Biochemist: The site on this Streptacidiphilus anti-sigma B factor antagonist mixes greasy side chains with polar and charged groups. How does a minibinder cover the former while satisfying the latter?

The target is: MDDLPDREERAAGCSTELVGDDVLVYRLTGDLDMGAREALAFDVPLDALRAVVVDLADVTFFDSTALNALLRLRAAAIERQVTVHLAAPPANTARVLEITDAALLFPRHPSLASALKTLAAD

The starting binder is: SPDWDSTLERAPNGSGAYLQILESEDNVVFLLNAGDRQEYARVPASERERRIEEFRRRLAEAQ

This is the structural model for those sequences.
């Protein structure tokens, strides 16, 4: 007999989209905690990209698991001269990024659309 | 410093309040989410034990 949780659990999710052949979008959803390792793999090759955008609009929880994954993605991207952008971090996610000083490491945008518009103008 | 560890503590009173504790080599970050109120602090790791008890008390008192 399976027990259901007392409240709805927000499973971590990740989808990808290639925009303009050289900008990769990761759309993250749900609770990005210790259970989110697979969603936070960020394993799409960075070759031929000029930028990655991580869309955080639908993230419901953000802790060190997600923070460390973003930092690892950034480190890999720097080696290939790829810029990693964050889009639409919810308020609690933005607070974690700010108080850990990680916010300074990523260009941030109020929405995915705004991030893509900025990158298209480059 | 690059890597953080984190712990989540939920309020024992069922209020839905929670305390995130993020730790690096040199610093500890406390983020208390108590409904309409968010309280936070970043302190040197040497102050962890004193400050964690303050935040745990606030978590237990959250409404």
């Amino acid at each position: 007999m399976d027990d259901l949780p007392d409240r709805e659990e927000r499973a971590a999710g990740c989808s990808t989209e290639l925009v303009g052949d050289d900008v990769l979008v990761y759309r993250l959803t749900g609770d990005l905690d210790m259970g989110a390792r697979e969603a936070l793999a960020f394993d799409v090759p960075l070759d031929a990209l000029r930028a990655v955008v991580v869309d955080l609009a639908d993230v419901t929880f953000f802790d060190s698991t997600a923070l460390n994954a973003l930092l690892r993605l950034r480190a890999a991207a720097i080696e290939r001269q790829v810029t990693v952008h964050l889009a639409a971090p919810p308020a609690n996610t933005a607070r974690v990024l700010e108080i850990t000083d990680a916010a300074l490491l990523f260009p941030r945008h109020p929405s995915l659309a705004s991030a893509l518009k900025t990158l298209a103008a480059d | 410093s690059p890597d953080w560890d984190s712990t989540l503590e939920r309020a024992p009173n069922g209020s839905g309040a929670y305390l995130q504790i993020l730790e690096s080599e040199d610093n500890v970050v406390f983020l208390l989410n108590a409904g309409d109120r968010q309280e936070y602090a970043r302190v040197p790791a040497s102050e962890r034990e004193r400050r964690i008890e303050e935040f745990r008390r606030r978590l237990a008192e959250a409404q």

Structural biologist: It begins with four strands and a loop against the target's helices and loops. The structures and binding outcomes here are all predictions, with no measurements behind them.

Biochemist: Are Gln20Val and Leu31Phe likely to make the binder stickier?

Structural biologist: No, it is predicted to be far less sticky. Binder Gln20 lies against target Phe61 and hydrogen-bonds to the Phe62 backbone, while Leu31 meets target Arg95, Val96 and Ile99. Valine cannot make that bond, and phenylalanine may crowd its neighbours, but the variant has no reliable placement to inspect.

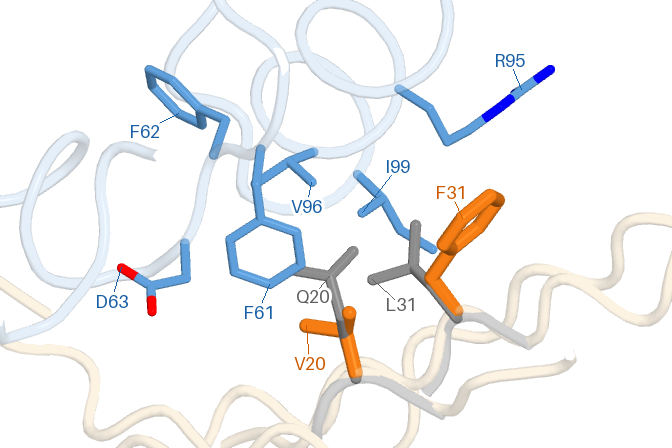
Gln20Val and Leu31Phe overlaid on the earlier pose near target Phe61, Phe62 and Val96, with old side chains gray, new ones orange and target residues blue. Here and below, any dashes link polar atoms that lie close in one sampled model; a bond that most other predictions lack is treated as absent in the text.

Biochemist: Are Tyr40Leu and Arg42Pro tolerated without loss of affinity?

Structural biologist: No, much of the predicted affinity is lost. Both original fourth-strand residues touch target Ile99; Tyr40 also covers target Arg95, and Arg42 forms a salt bridge with Asp101. Proline removes the charge and may distort the strand, though either substitution could contribute.

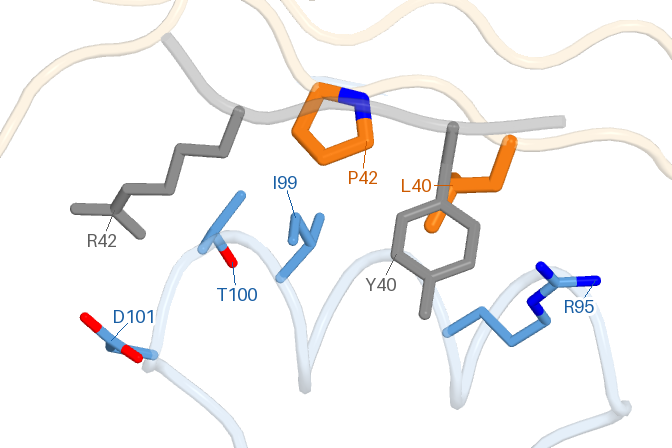
Tyr40Leu and Arg42Pro beside target Arg95, Ile99 and Asp101.

Biochemist: Is Arg42Tyr alone worse at binding than the working design?

Structural biologist: Yes, far worse in the prediction, with no dependable bound arrangement. Arginine both pairs with target Asp101 and hydrogen-bonds to the Ile99 backbone. A neutral ring presumably cannot fill both roles.

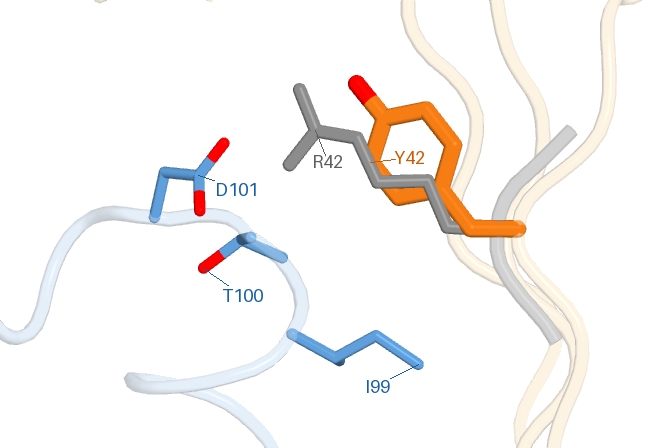
Arg42Tyr beside target Ile99, Thr100 and Asp101.

Biochemist: Would Asp5Ser with Ala41Asp count as affinity maturation?

Structural biologist: No, computed affinity erodes sharply. Binder Asp5 only grazes target Ser64, and Ala41 only grazes Ile99, so the contacts don't explain it. Aspartate's poor fit in strands might matter at position 41.

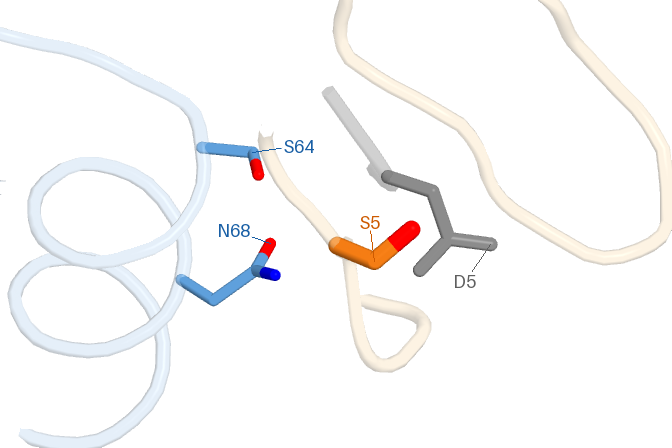
Asp5Ser overlaid on the earlier pose near target Ser64 and Asn68.

Biochemist: Is Ser6Arg with Arg42Lys favourable or unfavourable for binding?

Structural biologist: Strongly unfavourable, as modelled. Ser6, on the binder's first strand, hydrogen-bonds with target Ser64 through both backbone and side chain, and arginine may be too large there. Lysine keeps the charge at 42 but lacks arginine's hydrogen-bonding geometry. Their effects can't be separated.

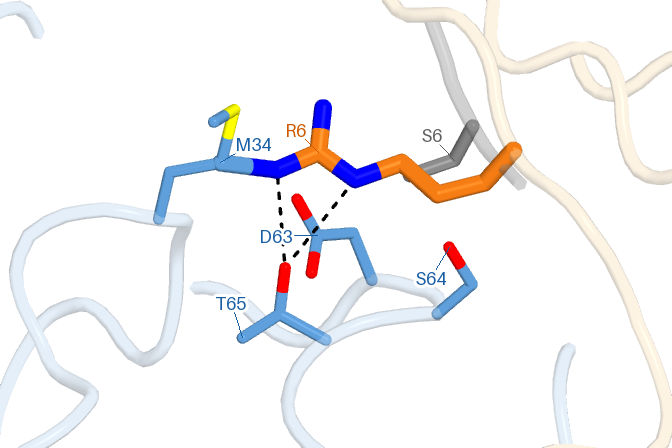
Ser6Arg near target Asp63, Ser64 and Thr65.

Biochemist: Does Tyr18Val strengthen binding?

Structural biologist: No, predicted binding gets weaker. This second-strand tyrosine brushes target Phe61 and Asn92, whereas valine makes no lasting contact. The longer side chain's reach seems useful even at the rim.

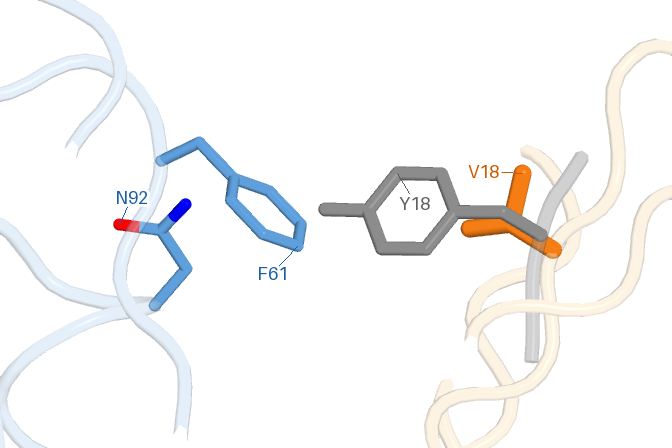
Tyr18Val near target Phe61 and Asn92.

Biochemist: Should Asp3Gln with Arg42Ala make a stickier binder?

Structural biologist: No, it is expected to be much less sticky. Binder loop residue Asp3 scarcely reaches target Asn68, while alanine gives up Arg42's bonds to Ile99 and Asp101. Given Arg42Tyr, I suspect the missing arginine, though this step doesn't isolate it.

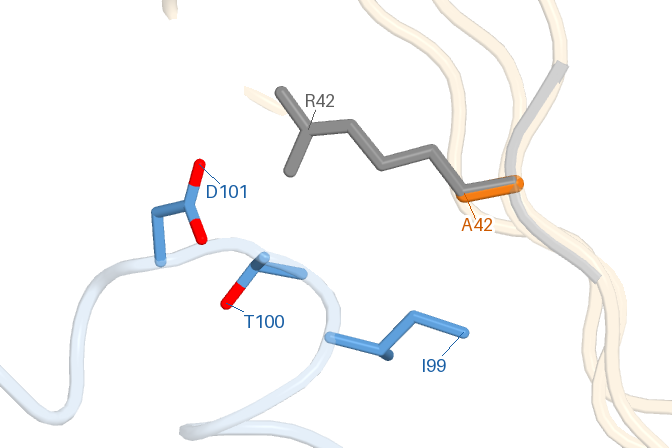
Arg42Ala overlaid on the earlier pose near target Ile99 and Asp101.

Biochemist: Can the binder take Pro2Asn and Ser6Leu without losing affinity?

Structural biologist: No, modelled affinity falls steeply, and no convincing complex emerges. Binder Pro2 skims target Asn68 and Leu71. Asparagine may loosen that loop, and leucine lacks the hydroxyl that Ser6 offers target Ser64.

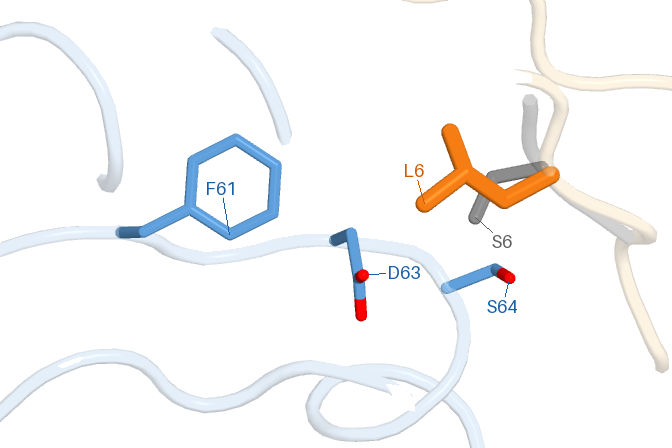
Ser6Leu near target Phe61, Asp63 and Ser64.

Biochemist: Does Val29Ala bind worse than the working design?

Structural biologist: No, it is predicted to bind better, and it becomes the working design. Both side chains rest on target Ile99 from the third strand. The smaller one may let the sheet settle more comfortably, although the unchanged contact doesn't establish why.

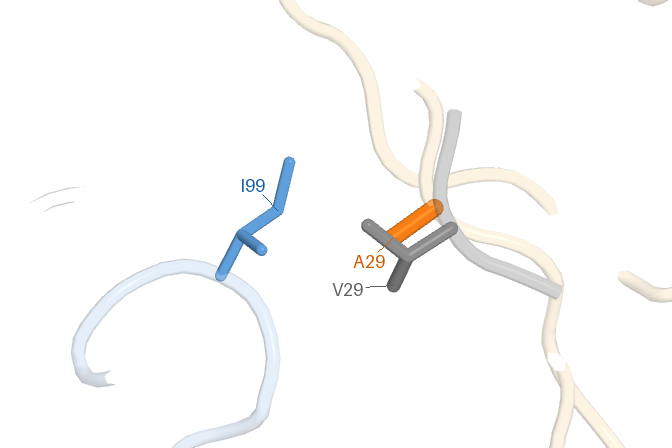
Val29Ala beside target Ile99.

Biochemist: Would Arg10Glu with Tyr40Leu mature affinity?

Structural biologist: No, predicted affinity erodes badly. Binder Arg10 lies near target Arg7 in the starting design but has no steady contact now, so there may be little repulsion to relieve. Leucine again replaces the broad ring covering target Arg95 and Ile99, a plausible cost never tested alone.

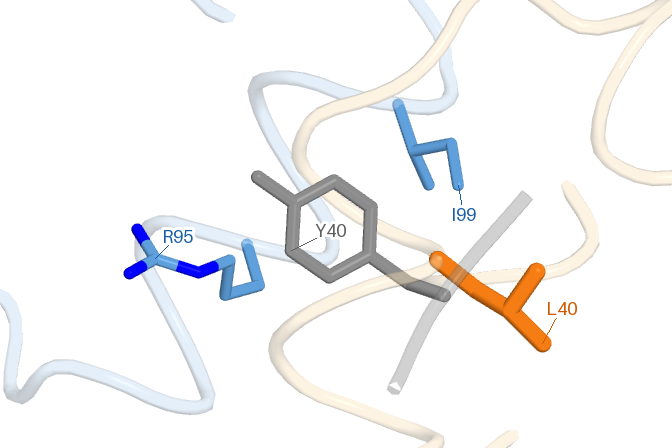
Tyr40Leu overlaid on the earlier pose near target Arg95 and Ile99.

Biochemist: Are Asp5Thr and Arg51Thr favourable or unfavourable?

Structural biologist: Favourable for predicted binding, and both are kept. Binder position 5 still just grazes target Ser64, and helical position 51 stays off the interface. Elsewhere, binder Pro2 gains target Asn68 and Leu22 gains Val96 and Thr100, while Leu31 loses its packing against Val96, and Arg42 against Ile99. Threonine suits strands, so the benefit may be indirect.

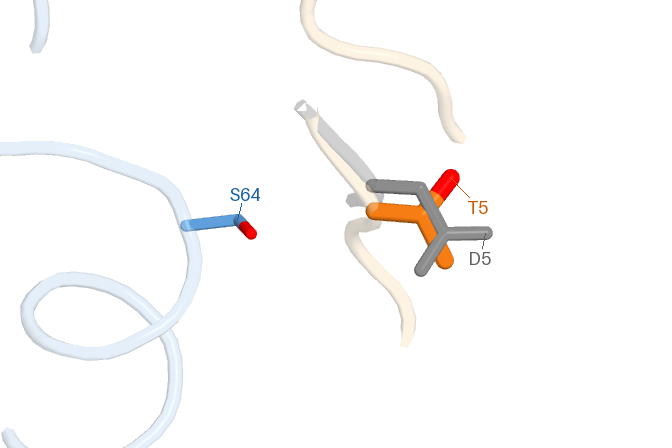
Asp5Thr beside target Ser64.

Biochemist: Do Trp4Tyr and Leu31Phe strengthen binding?

Structural biologist: No, computed binding is far weaker, with no trustworthy pose. Binder Trp4 nestles against target Leu67 and Thr100, its backbone bonding to Asn68, and Leu31 leans on Arg95. Tyrosine may cover too little, or phenylalanine may be too bulky.

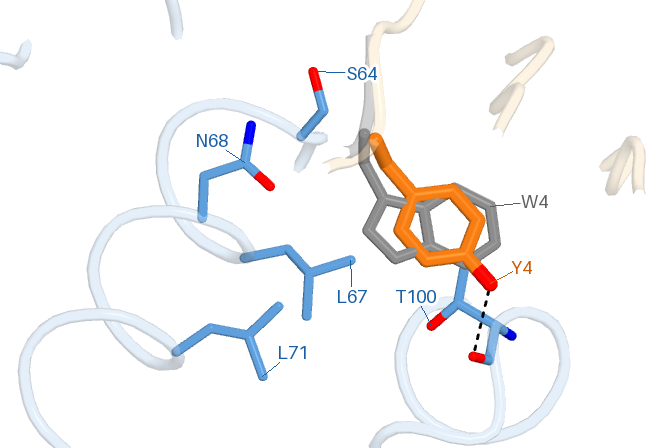
Trp4Tyr near target Leu67, Asn68 and Thr100.

Biochemist: Are Asn27Val and Asn33Ser likely to add stickiness?

Structural biologist: Yes, the binder is predicted to be stickier, and both third-strand substitutions join the working design. Ser33 hydrogen-bonds to target Asn92, which Asn33 hardly touched; position 27 has no steady contact either way. Binder Leu31 gains target Asn92, Gln38 bonds to the Ala91 backbone, and Pro2 trades Asn68 for Leu71, though Arg42 loses a bond to the Thr100 backbone. The small hydroxyl looks helpful, but Val27 may contribute.

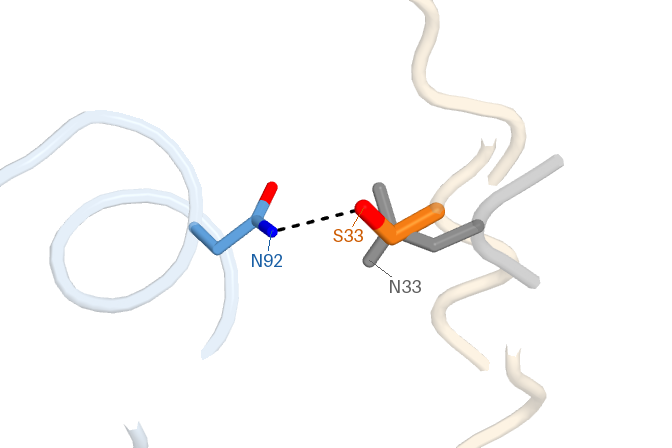
Asn33Ser beside target Asn92.

Biochemist: Are Ser6Lys and Tyr40Met tolerated?

Structural biologist: No, the expected loss of affinity is large. Lysine removes the hydroxyl facing target Ser64, and methionine replaces the ring over Arg95 and Ile99 with a flexible chain. Either could explain why the variant finds no clear seat.

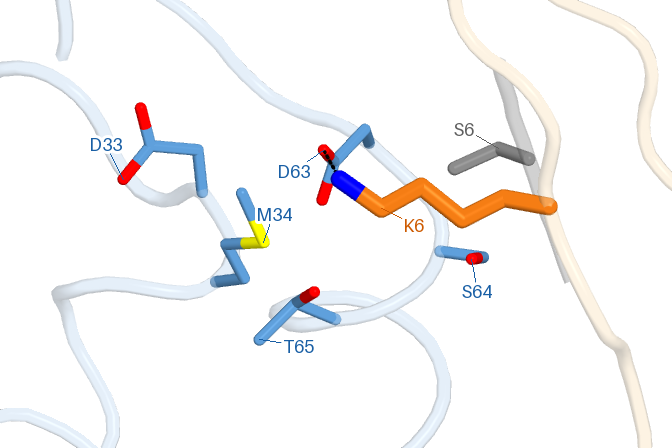
Ser6Lys near target Asp63, Ser64 and Thr65.

Biochemist: Is Tyr18Ile with Leu31Gln worse than the working design?

Structural biologist: Yes, predicted binding is far worse. Binder Tyr18 now lies against target Phe61 and bonds to Asn92, whereas isoleucine merely brushes Arg7. Gln31 makes only glancing contacts where leucine pressed on target Asn92 and Arg95. Binder Gln20 gains target Asp63, but the Ser33 bond to Asn92, the Gln38 bond to Ala91 and the Pro2 contact with Leu71 disappear, suggesting wider loosening.

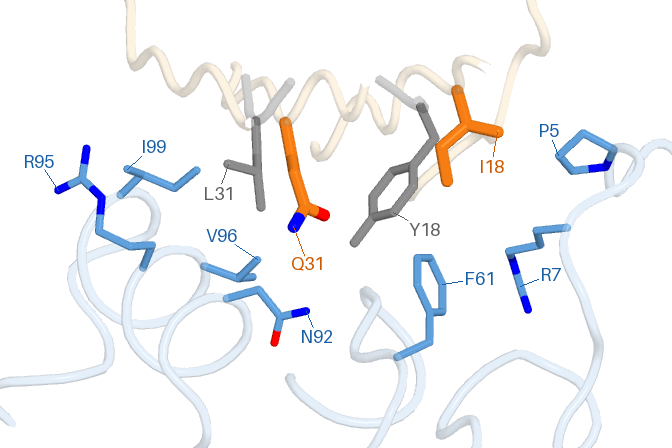
Tyr18Ile and Leu31Gln near target Arg7, Phe61, Asn92 and Arg95.

Biochemist: Would Pro2Tyr with Asp3His be affinity-maturing?

Structural biologist: No, computed affinity stays about flat, and neither is kept. Tyrosine retains target Leu71 and adds Leu105, while histidine, like aspartate, only skims Asn68. Extra contact at this edge brings no evident gain.

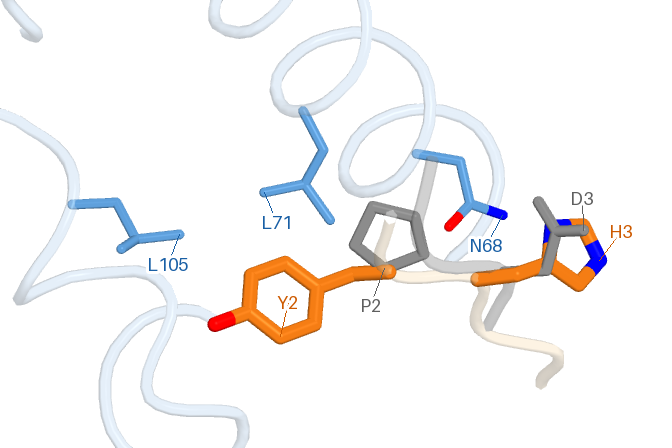
Pro2Tyr and Asp3His near target Asn68, Leu71 and Leu105.

Biochemist: Is Gln20Phe with Ser33Asp favourable or unfavourable?

Structural biologist: Very unfavourable, by prediction. Phenylalanine touches target Phe61, Asp63 and Val96 but forfeits glutamine's bond to the Phe62 backbone, and aspartate loses serine's bond to Asn92. Binder Leu8 and Tyr18 also leave Phe61, and Tyr18 releases Asn92. Added nonpolar surface apparently doesn't repay those losses.

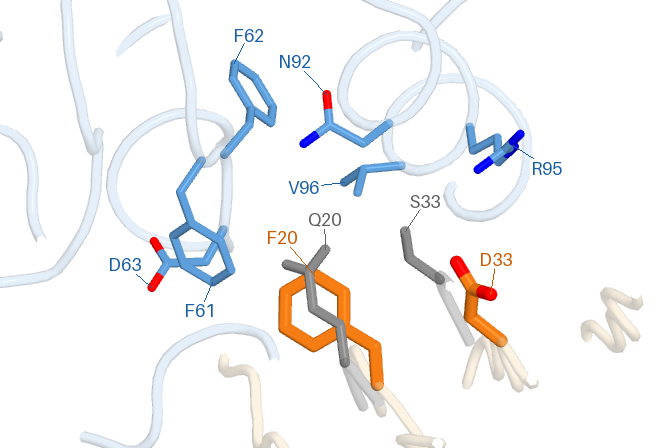
Gln20Phe and Ser33Asp near target Phe61, Phe62, Asn92 and Val96.

Biochemist: Which design comes out best?

Structural biologist: The one carrying Asp5Thr, Asn27Val, Val29Ala, Asn33Ser and Arg51Thr, which is predicted to bind far better than the start.

Its sequence is: SPDWTSTLERAPNGSGAYLQILESEDVVAFLLSAGDRQEYARVPASERERTIEEFRRRLAEAQ

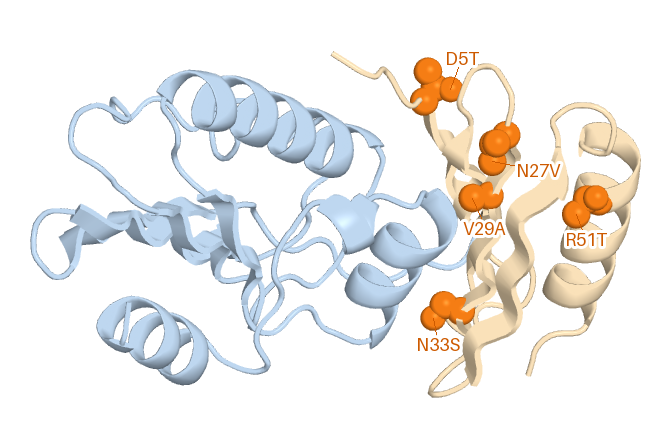
The final complex, with the target pale blue, the binder pale orange and side chains that differ from the start as orange spheres.

Biochemist: So what does this target want from a binder?

Structural biologist: The predictions favor nonpolar cover interlaced with well-placed hydrogen bonds. For cover, binder Trp4 meets target Leu67 and Thr100, Leu8 and Tyr18 meet Phe61, Leu22 meets Val96 and Thr100, and Leu31 and Tyr40 lie along Arg95. Against target Ile99, they prefer a small alanine to valine at binder position 29.

On the polar side, they favor binder Ser6 for target Ser64, Gln20 for the Phe62 backbone, Tyr18, Ser33 and Gln38 around Asn92, and Arg42 for Asp101 and the Ile99 backbone.

They argue against bulky residues at binder position 6, losing the rings at 18 or 40, nonpolar replacements at 20, and exchanging Leu31 or Arg42. Only positions 18, 29 and 42 are tested singly, so the other preferences are inferred from contacts and paired substitutions.